# Reading an antibody interface with acylphosphatase, edit by edit

The target is a bacterial acylphosphatase, and the binder is an antibody Fv with a heavy and a light chain. Every structure and every change in binding described here comes from computer prediction, with nothing measured at the bench.

Target sequence: MAVKSYKAVIKGIVQGVNFRNFTKLEADRIGIKGYVRNTADGHVEAFLEGEEDLIREIVSIVHTGPLHSTVNEVKLYEQKNLSNFKDFKVIR

Starting design: VH: EVTLKESGPALVKPTQTLTLTCTFSGFSLSTSRVGPGWIRQPPGKALEWLANIFEYDNKVYNPSLKNRLTISKDTSKNQVVLTMTNMDPVDTATYYCARVFRPAFGVWGQGTMVTVSS VL: DIQMTQSPSSLSASVGDRVTITCLASEDVYFFLAWYQQKPGKAPKLLIYAADRLQSGVPSRFSGSGSGTDYTLTISSLQPEDFATYYCQQVNYIPRTFGGGTKVEIK

Here is the predicted structure of the unmutated complex.
């Protein structure tokens, strides 16, 4: 029952393909808190906070990605401290 | 039942171009995100990933073979086609098509053996 | 390219034994690791995805574990039908590299 916090950096054809909304829908369904945003260098960045089993579920789903996307790699960075997010948001 | 089936020549001469076709049954390439791809296995050796094709011709190739490989799909025939140029005896292998699942390969065809010899 | 080193390359075990196969990646693959079973003359079959997620229809005696560069497939009680070659694959980076395989023989 360990709550963890991860930063995910998602590279590929991931901007302009509804990726952030896809991630929010899956995070809400699973119960993951955090946020997702596009980065200036063409990637997607997500902060994922929840039980480790649920984080593994959502990262495997987002590596497959939504229709029209191609995910080439995902890097996960465990955060030392929880941010205690209350929901999951899309940030522009 | 979802199935994939490889077809193509069993024998190819060195320098020739290999064309393999993967035909999907039980679902449609035009309506599904399946990420079809190709993997090969030389006799008695490990598996080697070759390529995937995603929606809107988003293609990913093994960099060591990218100058020899072309992957395409024909949604009207529910098929994915792999072309590999300049075949050599070291390319002798069983060739599999498969579809992506999280992003492993969840469903595989039975494979087709391709021998490259004079 | 990410190199995937499997060990052992082969093993023999008795029915009921606990079998452990390891897979070492040359770089962190961030849990994007799959395990496959391949029987002679057949296509590979997915057992485990995302390092520890059991594929639908796969018996619960199969389990995956590990993180970073070190990953393990465990068969908790080996059955006669588990005679096969097992492959790991990292599915995070291009190319999607496989390990060299581990042949499991039943005594």
């Amino acid at each position: 029952m360990a709550v963890k916090s991860y930063k995910a950096v998602i590279k590929g054809i991931v901007q302009g393909v509804n990726f952030r909304n896809f991630t929010k829908l899956e995070a809400d369904r699973i119960g993951i808190k955090g946020y997702v945003r596009n980065t200036a260098d063409g990637h997607v960045e997500a902060f994922l906070e929840g039980e480790e089993d649920l984080i593994r579920e959502i990262v495997s789903i987002v590596h497959t990605g939504p229709l029209h996307s191609t995910v080439n790699e995902v890097k996960l960075y465990e955060q030392k401290n929880l941010s205690n997010f209350k929901d999951f948001k899309v940030i522009r | 039942e979802v199935t994939l089936k490889e077809s193509g020549p069993a024998l190819v001469k060195p320098t020739q171009t290999l064309t393999l076709t993967c035909t999907f049954s039980g679902f449609s390439l035009s309506t599904s995100r399946v990420g079809p791809g190709w993997i090969r296995q030389p006799p008695g050796k490990a598996l080697e990933w070759l390529a995937n094709i995603f929606e809107y011709d988003n293609k990913v190739y093994n960099p060591s073979l990218k100058n020899r490989l072309t992957i395409s799909k024909d949604t009207s025939k529910n098929q994915v086609v792999l072309t590999m140029t300049n075949m050599d005896p070291v390319d002798t292998a069983t060739y599999y098509c498969a579809r992506v699942f999280r992003p492993a390969f969840g469903v595989w065809g039975q494979g087709t053996m391709v021998t490259v010899s004079s | 390219d990410i190199q995937m080193t499997q060990s052992p390359s082969s093993l023999s075990a008795s029915v009921g034994d606990r079998v452990t196969i390891t897979c070492l990646a040359s770089e962190d693959v961030y849990f994007f690791l799959a395990w496959y079973q391949q029987k002679p003359g057949k296509a590979p079959k997915l057992l485990i995805y995302a390092a520890d997620r059991l594929q639908s229809g796969v018996p619960s005696r199969f389990s995956g574990s590990g993180s970073g560069t070190d990953y393990t497939l465990t068969i908790s009680s080996l059955q006669p039908e588990d005679f096969a070659t097992y492959y790991c694959q990292q599915v995070n980076y291009i190319p999607r590299t496989f390990g060299g395989g581990t042949k499991v023989e039943i005594k």

Residues are numbered sequentially along each chain, without an antibody numbering scheme.

The light chain lies across a target helix and the adjacent strand. Light F32 rests against target V59, H63 and V74, light N92 hydrogen bonds to target H63 and V74, and light D52 forms a salt bridge with target R56. The heavy chain meets the same helix through R102 and P103, and the loop that follows it through R33, E55 and Y56. This design is the current lead until a mutant beats it.

## 1. What does light Y30F do?

Prediction: The mutant performs about as well as the starting design in silico, and the edit is set aside.

Phenylalanine lies against target K75 and L76 just as tyrosine does, suggesting that the hydroxyl adds little. Elsewhere, heavy R33 loses its hydrogen bonds to the backbone of target T64 and P66, at no evident cost.

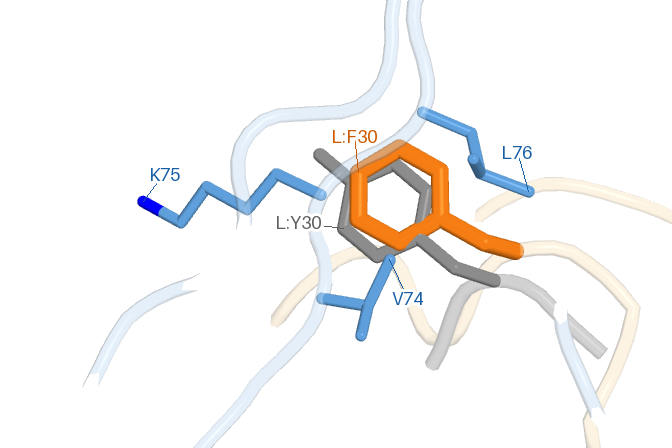
Light Y30F beside target V74, K75 and L76, with the old side chain in gray, the new one in orange and the target's residues in blue. Each close-up shows one of several predicted models, with close polar atoms joined by dashes; some don't hold up in repeat predictions, and the text doesn't count them.

## 2. How does light N92M fare?

Prediction: It underperforms the current lead by a wide margin in silico.

Asparagine touches target E73 and hydrogen bonds to target H63 and the V74 backbone, linking helix and strand. Methionine has no amide to make such bonds, which may explain the drop. The mutant cannot be placed reliably, so its contacts are unknown.

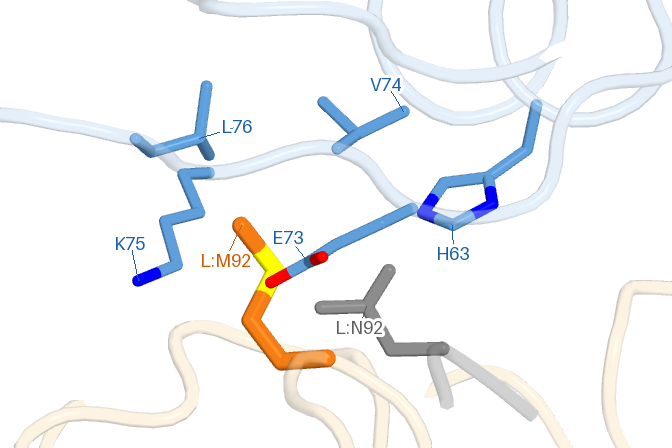
Light N92M with target H63 and E73 through L76.

## 3. What happens with heavy F54V and light F32Y?

Prediction: In silico, the pair badly underperforms the current lead.

Heavy F54 normally leans on target T70, and light F32 on target V59, H63 and V74. Valine shortens the first side chain, while tyrosine adds a hydroxyl in largely nonpolar surroundings. Either could be costly, and the modelled complex is too uncertain to say more.

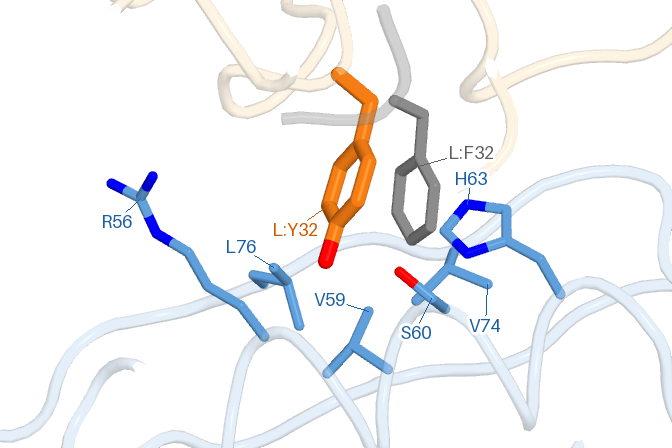
Light F32Y among target residues including V59, H63 and V74.

## 4. What about heavy P36A with heavy Y56R?

Prediction: This mutant outperforms the starting design in silico and becomes the current lead, carrying both edits forward.

Heavy position 56 leaves target H68, and its new arginine lies against target F22 and forms a salt bridge with target E26. Heavy position 36 has no lasting target contact as either proline or alanine.

The whole binder also shifts. Heavy F54 now meets target T64, heavy N58 trades its hydrogen bond with target T70 for one with the T64 backbone, and light R53 gains a salt bridge with target D53. Heavy R33 releases the backbone of target T64 and P66. This comparison alone cannot assign credit to either edit.

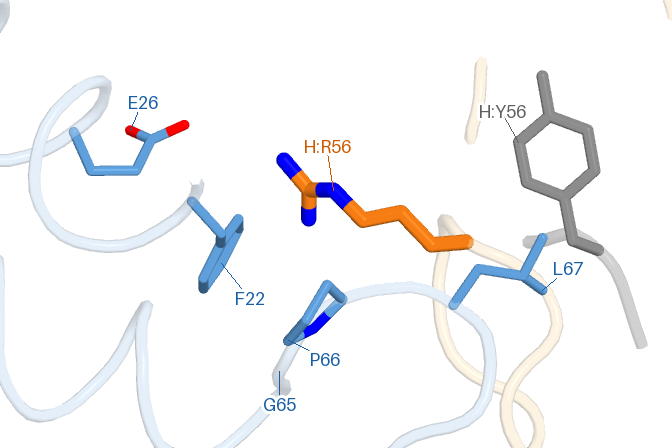
Heavy Y56R near target F22, E26 and L67, with the old binder laid onto the new pose.

## 5. What does light Y30W change?

Prediction: The mutant roughly ties the current lead in silico, so tyrosine stays.

Tryptophan keeps the contacts with target K75 and L76 and adds a hydrogen bond to the target V74 backbone. The larger ring and extra bond bring no clear benefit.

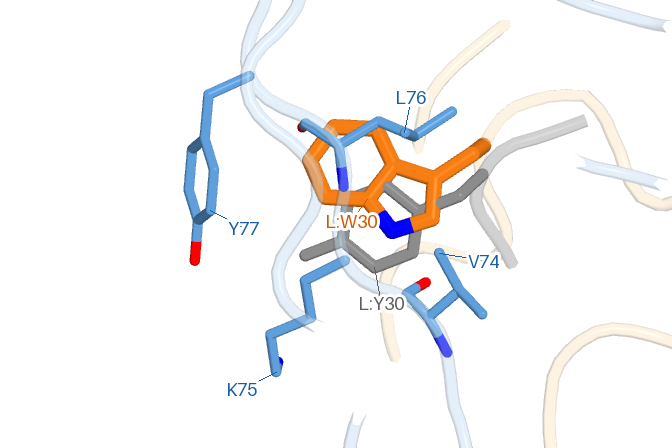
Light Y30W alongside target V74, K75, L76 and Y77.

## 6. How does heavy F54S compare?

Prediction: Serine underperforms the current lead's phenylalanine in silico.

The ring rests on target T64, whereas serine makes no consistent contact. Heavy N58 also loses its hydrogen bond to the target T64 backbone, so the ring may help hold this binder loop in place.

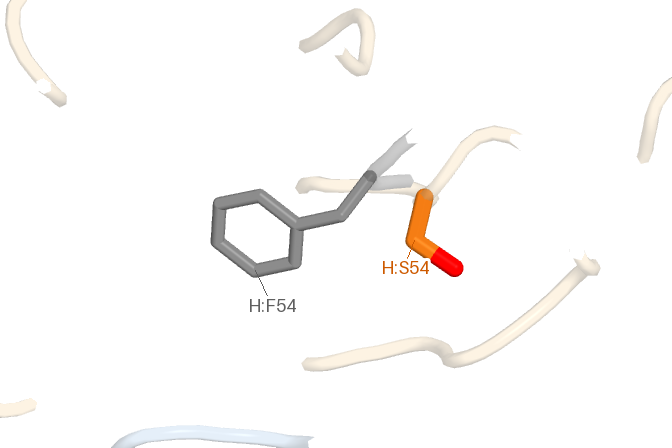
Heavy F54S, with the old binder laid onto the new pose and no target residue close enough to draw.

## 7. What comes of heavy R56I plus light R53D?

Prediction: Together, the edits underperform the current lead in silico.

Heavy R56 gives up its contact with target F22 and its salt bridge to target E26, while light R53 gives up its bridge to target D53. Neither replacement engages the target steadily. An aspartate may also be repelled by target D53, though the two edits' effects cannot be separated.

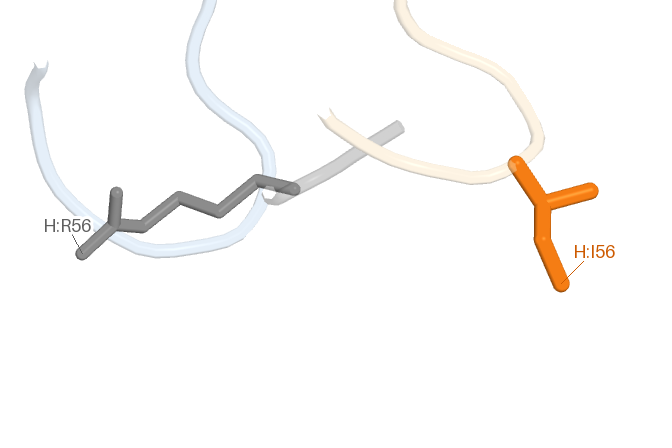
Heavy R56I, with the old binder overlaid on the new pose and no target residue near enough to show.

## 8. How do heavy P103Y and light F32V fare?

Prediction: The mutant severely underperforms the current lead in silico.

In the lead, heavy P103 only grazes target S60 and H63, while light F32 covers target V59, H63 and V74. Tyrosine might crowd the helix, or valine might leave a gap beside it. With no dependable placement for the mutant, both ideas remain conjecture.

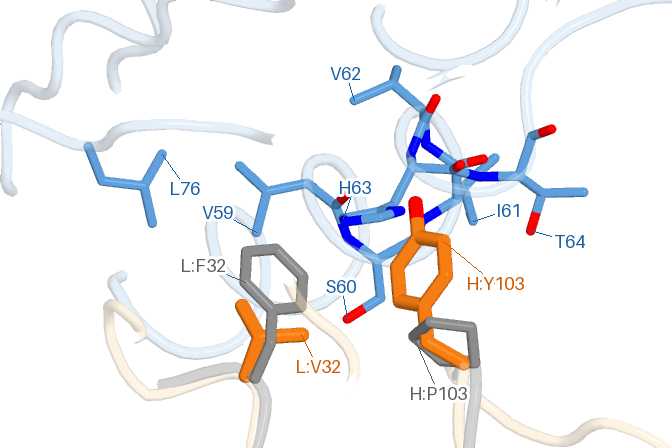
Light F32V and heavy P103Y near target V59, S60 and H63, with the mutant laid onto the earlier design's pose.

## 9. What does heavy R56Y do?

Prediction: Returning to tyrosine outperforms the current lead in silico, and this mutant takes over.

The ring settles against target L67, replacing arginine's contacts with target F22 and E26. That salt bridge is evidently dispensable.

The new lead differs from the start only by heavy P36A, which isolates that edit as helpful. Direct contacts do not explain why, but replacing a rigid proline may let the neighboring binder loops sit differently.

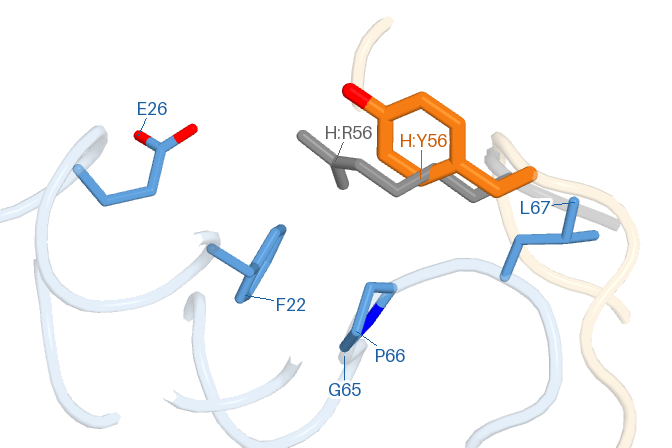
Heavy R56Y with target F22, E26, G65, P66 and L67.

## 10. What happens with light Y30N and light R96G?

Prediction: This combination greatly underperforms the current lead in silico.

Asparagine loses tyrosine's contact with target K75, but still touches target L76 and hydrogen bonds to its backbone. Light R96 only brushes target H63, and glycine has no stable contact. Heavy N58 even gains contacts with target G65 and P66.

These changes hardly explain so large a drop. Glycine might loosen the loop that carries light N92, but the pair leaves the cause open.

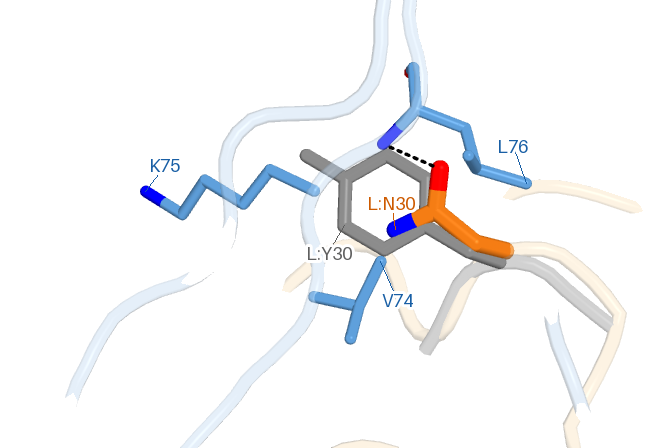
Light Y30N next to target V74, K75 and L76.

## 11. How does light F32Q perform?

Prediction: In silico, the glutamine mutant underperforms the current lead.

Phenylalanine spans target V59, S60 and H63. Glutamine keeps the H63 contact and hydrogen bonds to S60, but leaves V59. Nearby, light F31 loses touch with target L76. New polar contacts, including a salt bridge from heavy R102 to target E57, apparently cannot replace the ring's broad nonpolar face.

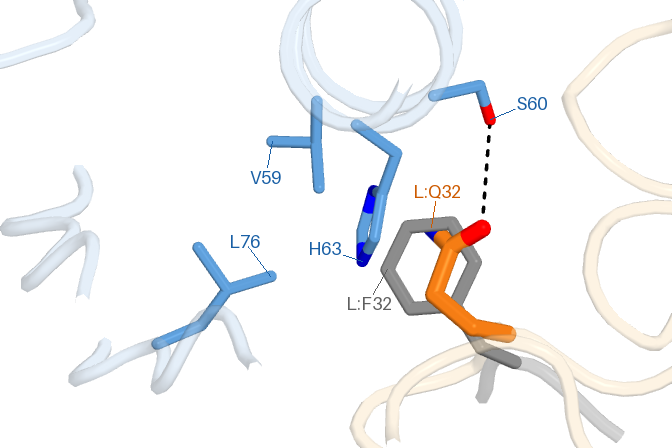
Light F32Q facing target V59, S60, H63 and L76.

## 12. What about light Y30M?

Prediction: Methionine comes out about level with the current lead in silico and is not adopted.

Its flexible chain covers target K75 and L76 as tyrosine does, and light Y93 picks up a hydrogen bond to target K75. This patch seems to accept a sizeable hydrophobic side chain with or without a ring.

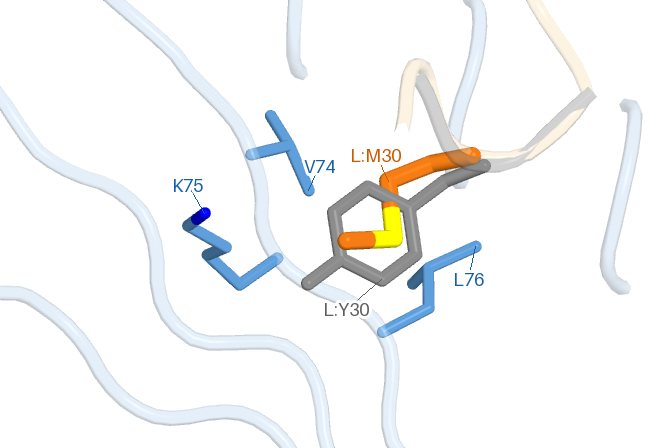
Light Y30M beside target V74, K75 and L76.

## 13. What comes of light Y30Q with light Y93L?

Prediction: The double mutant underperforms the current lead in silico.

Glutamine still lies against target K75 and L76 and adds a hydrogen bond to the L76 backbone. Leucine, like the tyrosine it replaces, touches target E73. Since these contacts survive, they do not explain the loss or show which edit causes it.

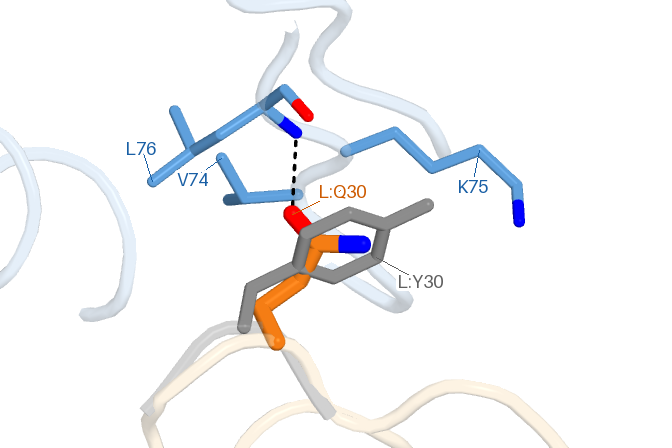
Light Y30Q with target V74, K75 and L76.

## 14. How does light F32T compare?

Prediction: With threonine here, the design underperforms the current lead in silico.

Where phenylalanine covers target V59, S60 and H63, the short side chain only skims V59 and H63. Heavy P103 gains contact with target S60, while light R53 stops resting on target R56. As with glutamine, the likely problem is poorer coverage of the helix.

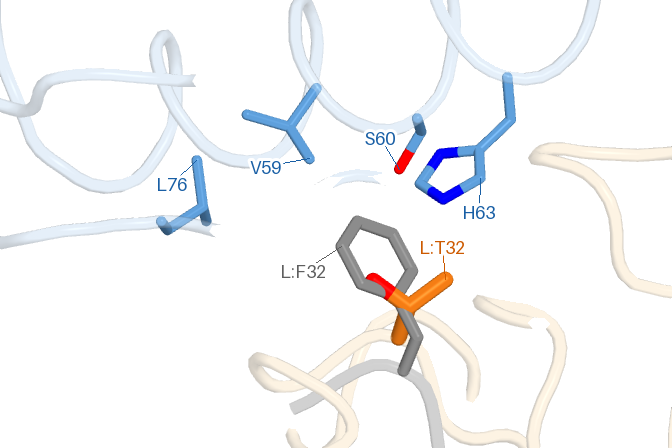
Light F32T opposite target V59, S60, H63 and L76.

## 15. What does heavy Y56L change?

Prediction: The mutant about matches the current lead in silico, and tyrosine is retained.

Leucine touches target F22 instead of L67, and heavy N58 gains contacts with target G65 and P66. Heavy position 56 appears able to use either hydrophobic neighbor.

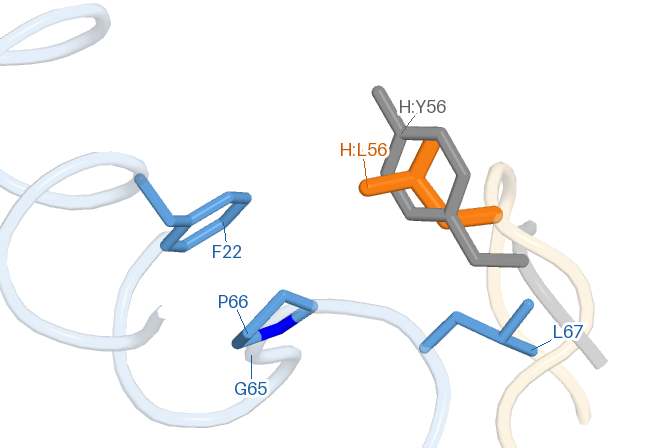
Heavy Y56L near target F22, G65, P66 and L67.

## 16. How does heavy P103L fare?

Prediction: Leucine outperforms proline in silico, making this mutant the current lead.

Proline touches target H63, while leucine reaches both S60 and H63, plausibly filling space along the helix. Heavy N58 also gains contact with target P66 and a hydrogen bond to the target S69 backbone, so some of the benefit may be indirect.

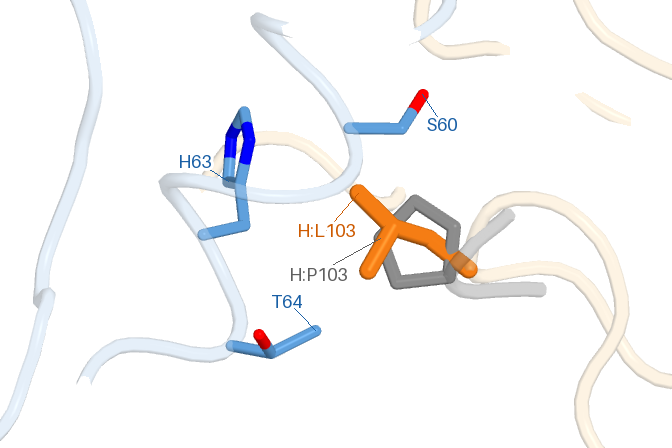
Heavy P103L beside target S60, H63 and T64.

## 17. What happens with heavy S32E and heavy F54K?

Prediction: Compared with the current lead, this pair underperforms in silico.

Heavy position 32 has no persistent target contact before or after. Lysine keeps phenylalanine's contact with target T64 and adds hydrogen bonds to the backbone of target H63 and T64.

Other contacts rearrange: light F32 moves from target S60 toward V74 and L76, heavy N58 leaves target P66, and light I94 loses its backbone hydrogen bond with target N72. These shifts may outweigh the new bonds, though neither edit can be singled out.

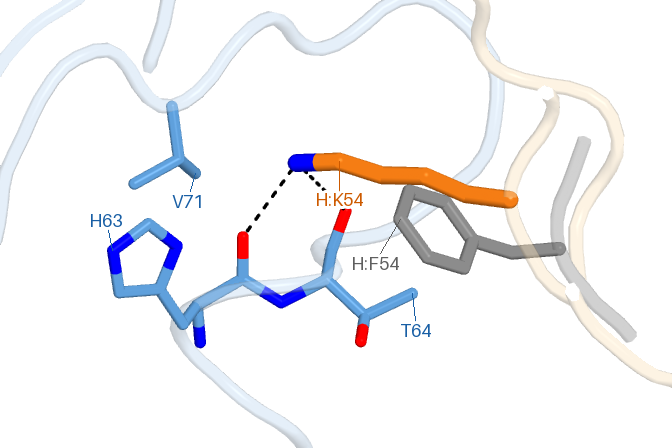
Heavy F54K with target H63, T64 and V71.

## 18. What do light D52S and light Y93H do?

Prediction: The mutant is roughly on par with the current lead in silico, and neither edit is kept.

Serine gives up aspartate's salt bridge and scarcely reaches target R56. Histidine keeps tyrosine's contact with target E73 and adds a hydrogen bond to it, while light E27 comes near that same negative charge. The effects may cancel, or each may be small.

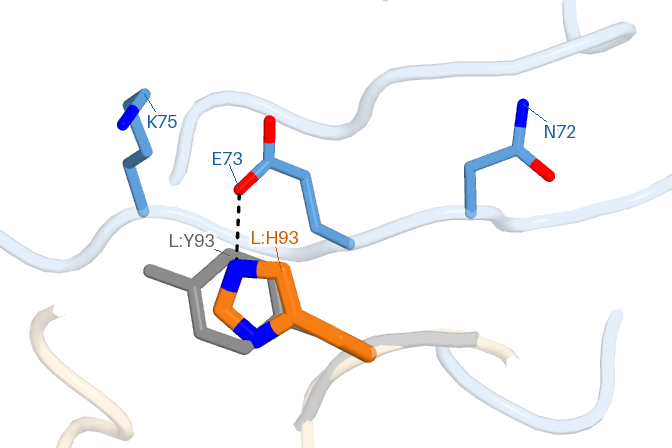
Light Y93H alongside target N72, E73 and K75.

## The best design and what this target favors

Mutant 16, carrying heavy P36A and heavy P103L, ranks highest and far outperforms the starting design in silico. Its interface is predicted with confidence.

Final design: VH: EVTLKESGPALVKPTQTLTLTCTFSGFSLSTSRVGAGWIRQPPGKALEWLANIFEYDNKVYNPSLKNRLTISKDTSKNQVVLTMTNMDPVDTATYYCARVFRLAFGVWGQGTMVTVSS VL: DIQMTQSPSSLSASVGDRVTITCLASEDVYFFLAWYQQKPGKAPKLLIYAADRLQSGVPSRFSGSGSGTDYTLTISSLQPEDFATYYCQQVNYIPRTFGGGTKVEIK

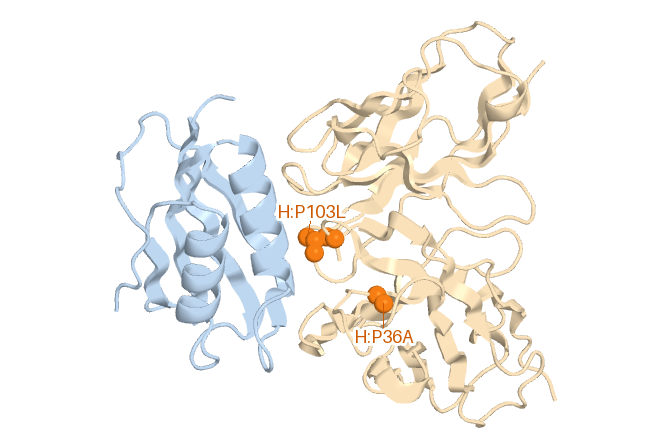
The whole final complex, with the target in pale blue, the binder in pale orange and the side chains from heavy P36A and P103L as orange spheres.

The predictions favor hydrophobic cover for the target helix from V59 to T64: phenylalanine at light 32, leucine at heavy 103 and phenylalanine at heavy 54. Polar contacts surround this core. Light N92 links target H63 to the V74 backbone, and heavy N58 hydrogen bonds along the target loop. Away from direct contact, alanine is preferred over proline at heavy 36.

The edges look more forgiving. Light 30 accepts tyrosine, phenylalanine, tryptophan or methionine, and heavy 56 does comparably with tyrosine or leucine but less well with arginine. Light R53 and D52 complement the charges of target D53 and R56, although neither bridge is tested alone and the second can be lost alongside light Y93H with little change.

For predicted binding, avoid small or polar replacements at light 32 and heavy 54, and methionine at light 92. Be wary of glycine at light 96, aspartate at light 53 and amides at light 30, though these appear only in paired edits. On this surface, an extra modelled hydrogen bond is no guarantee of a better design, especially when it costs a well-placed hydrophobic side chain.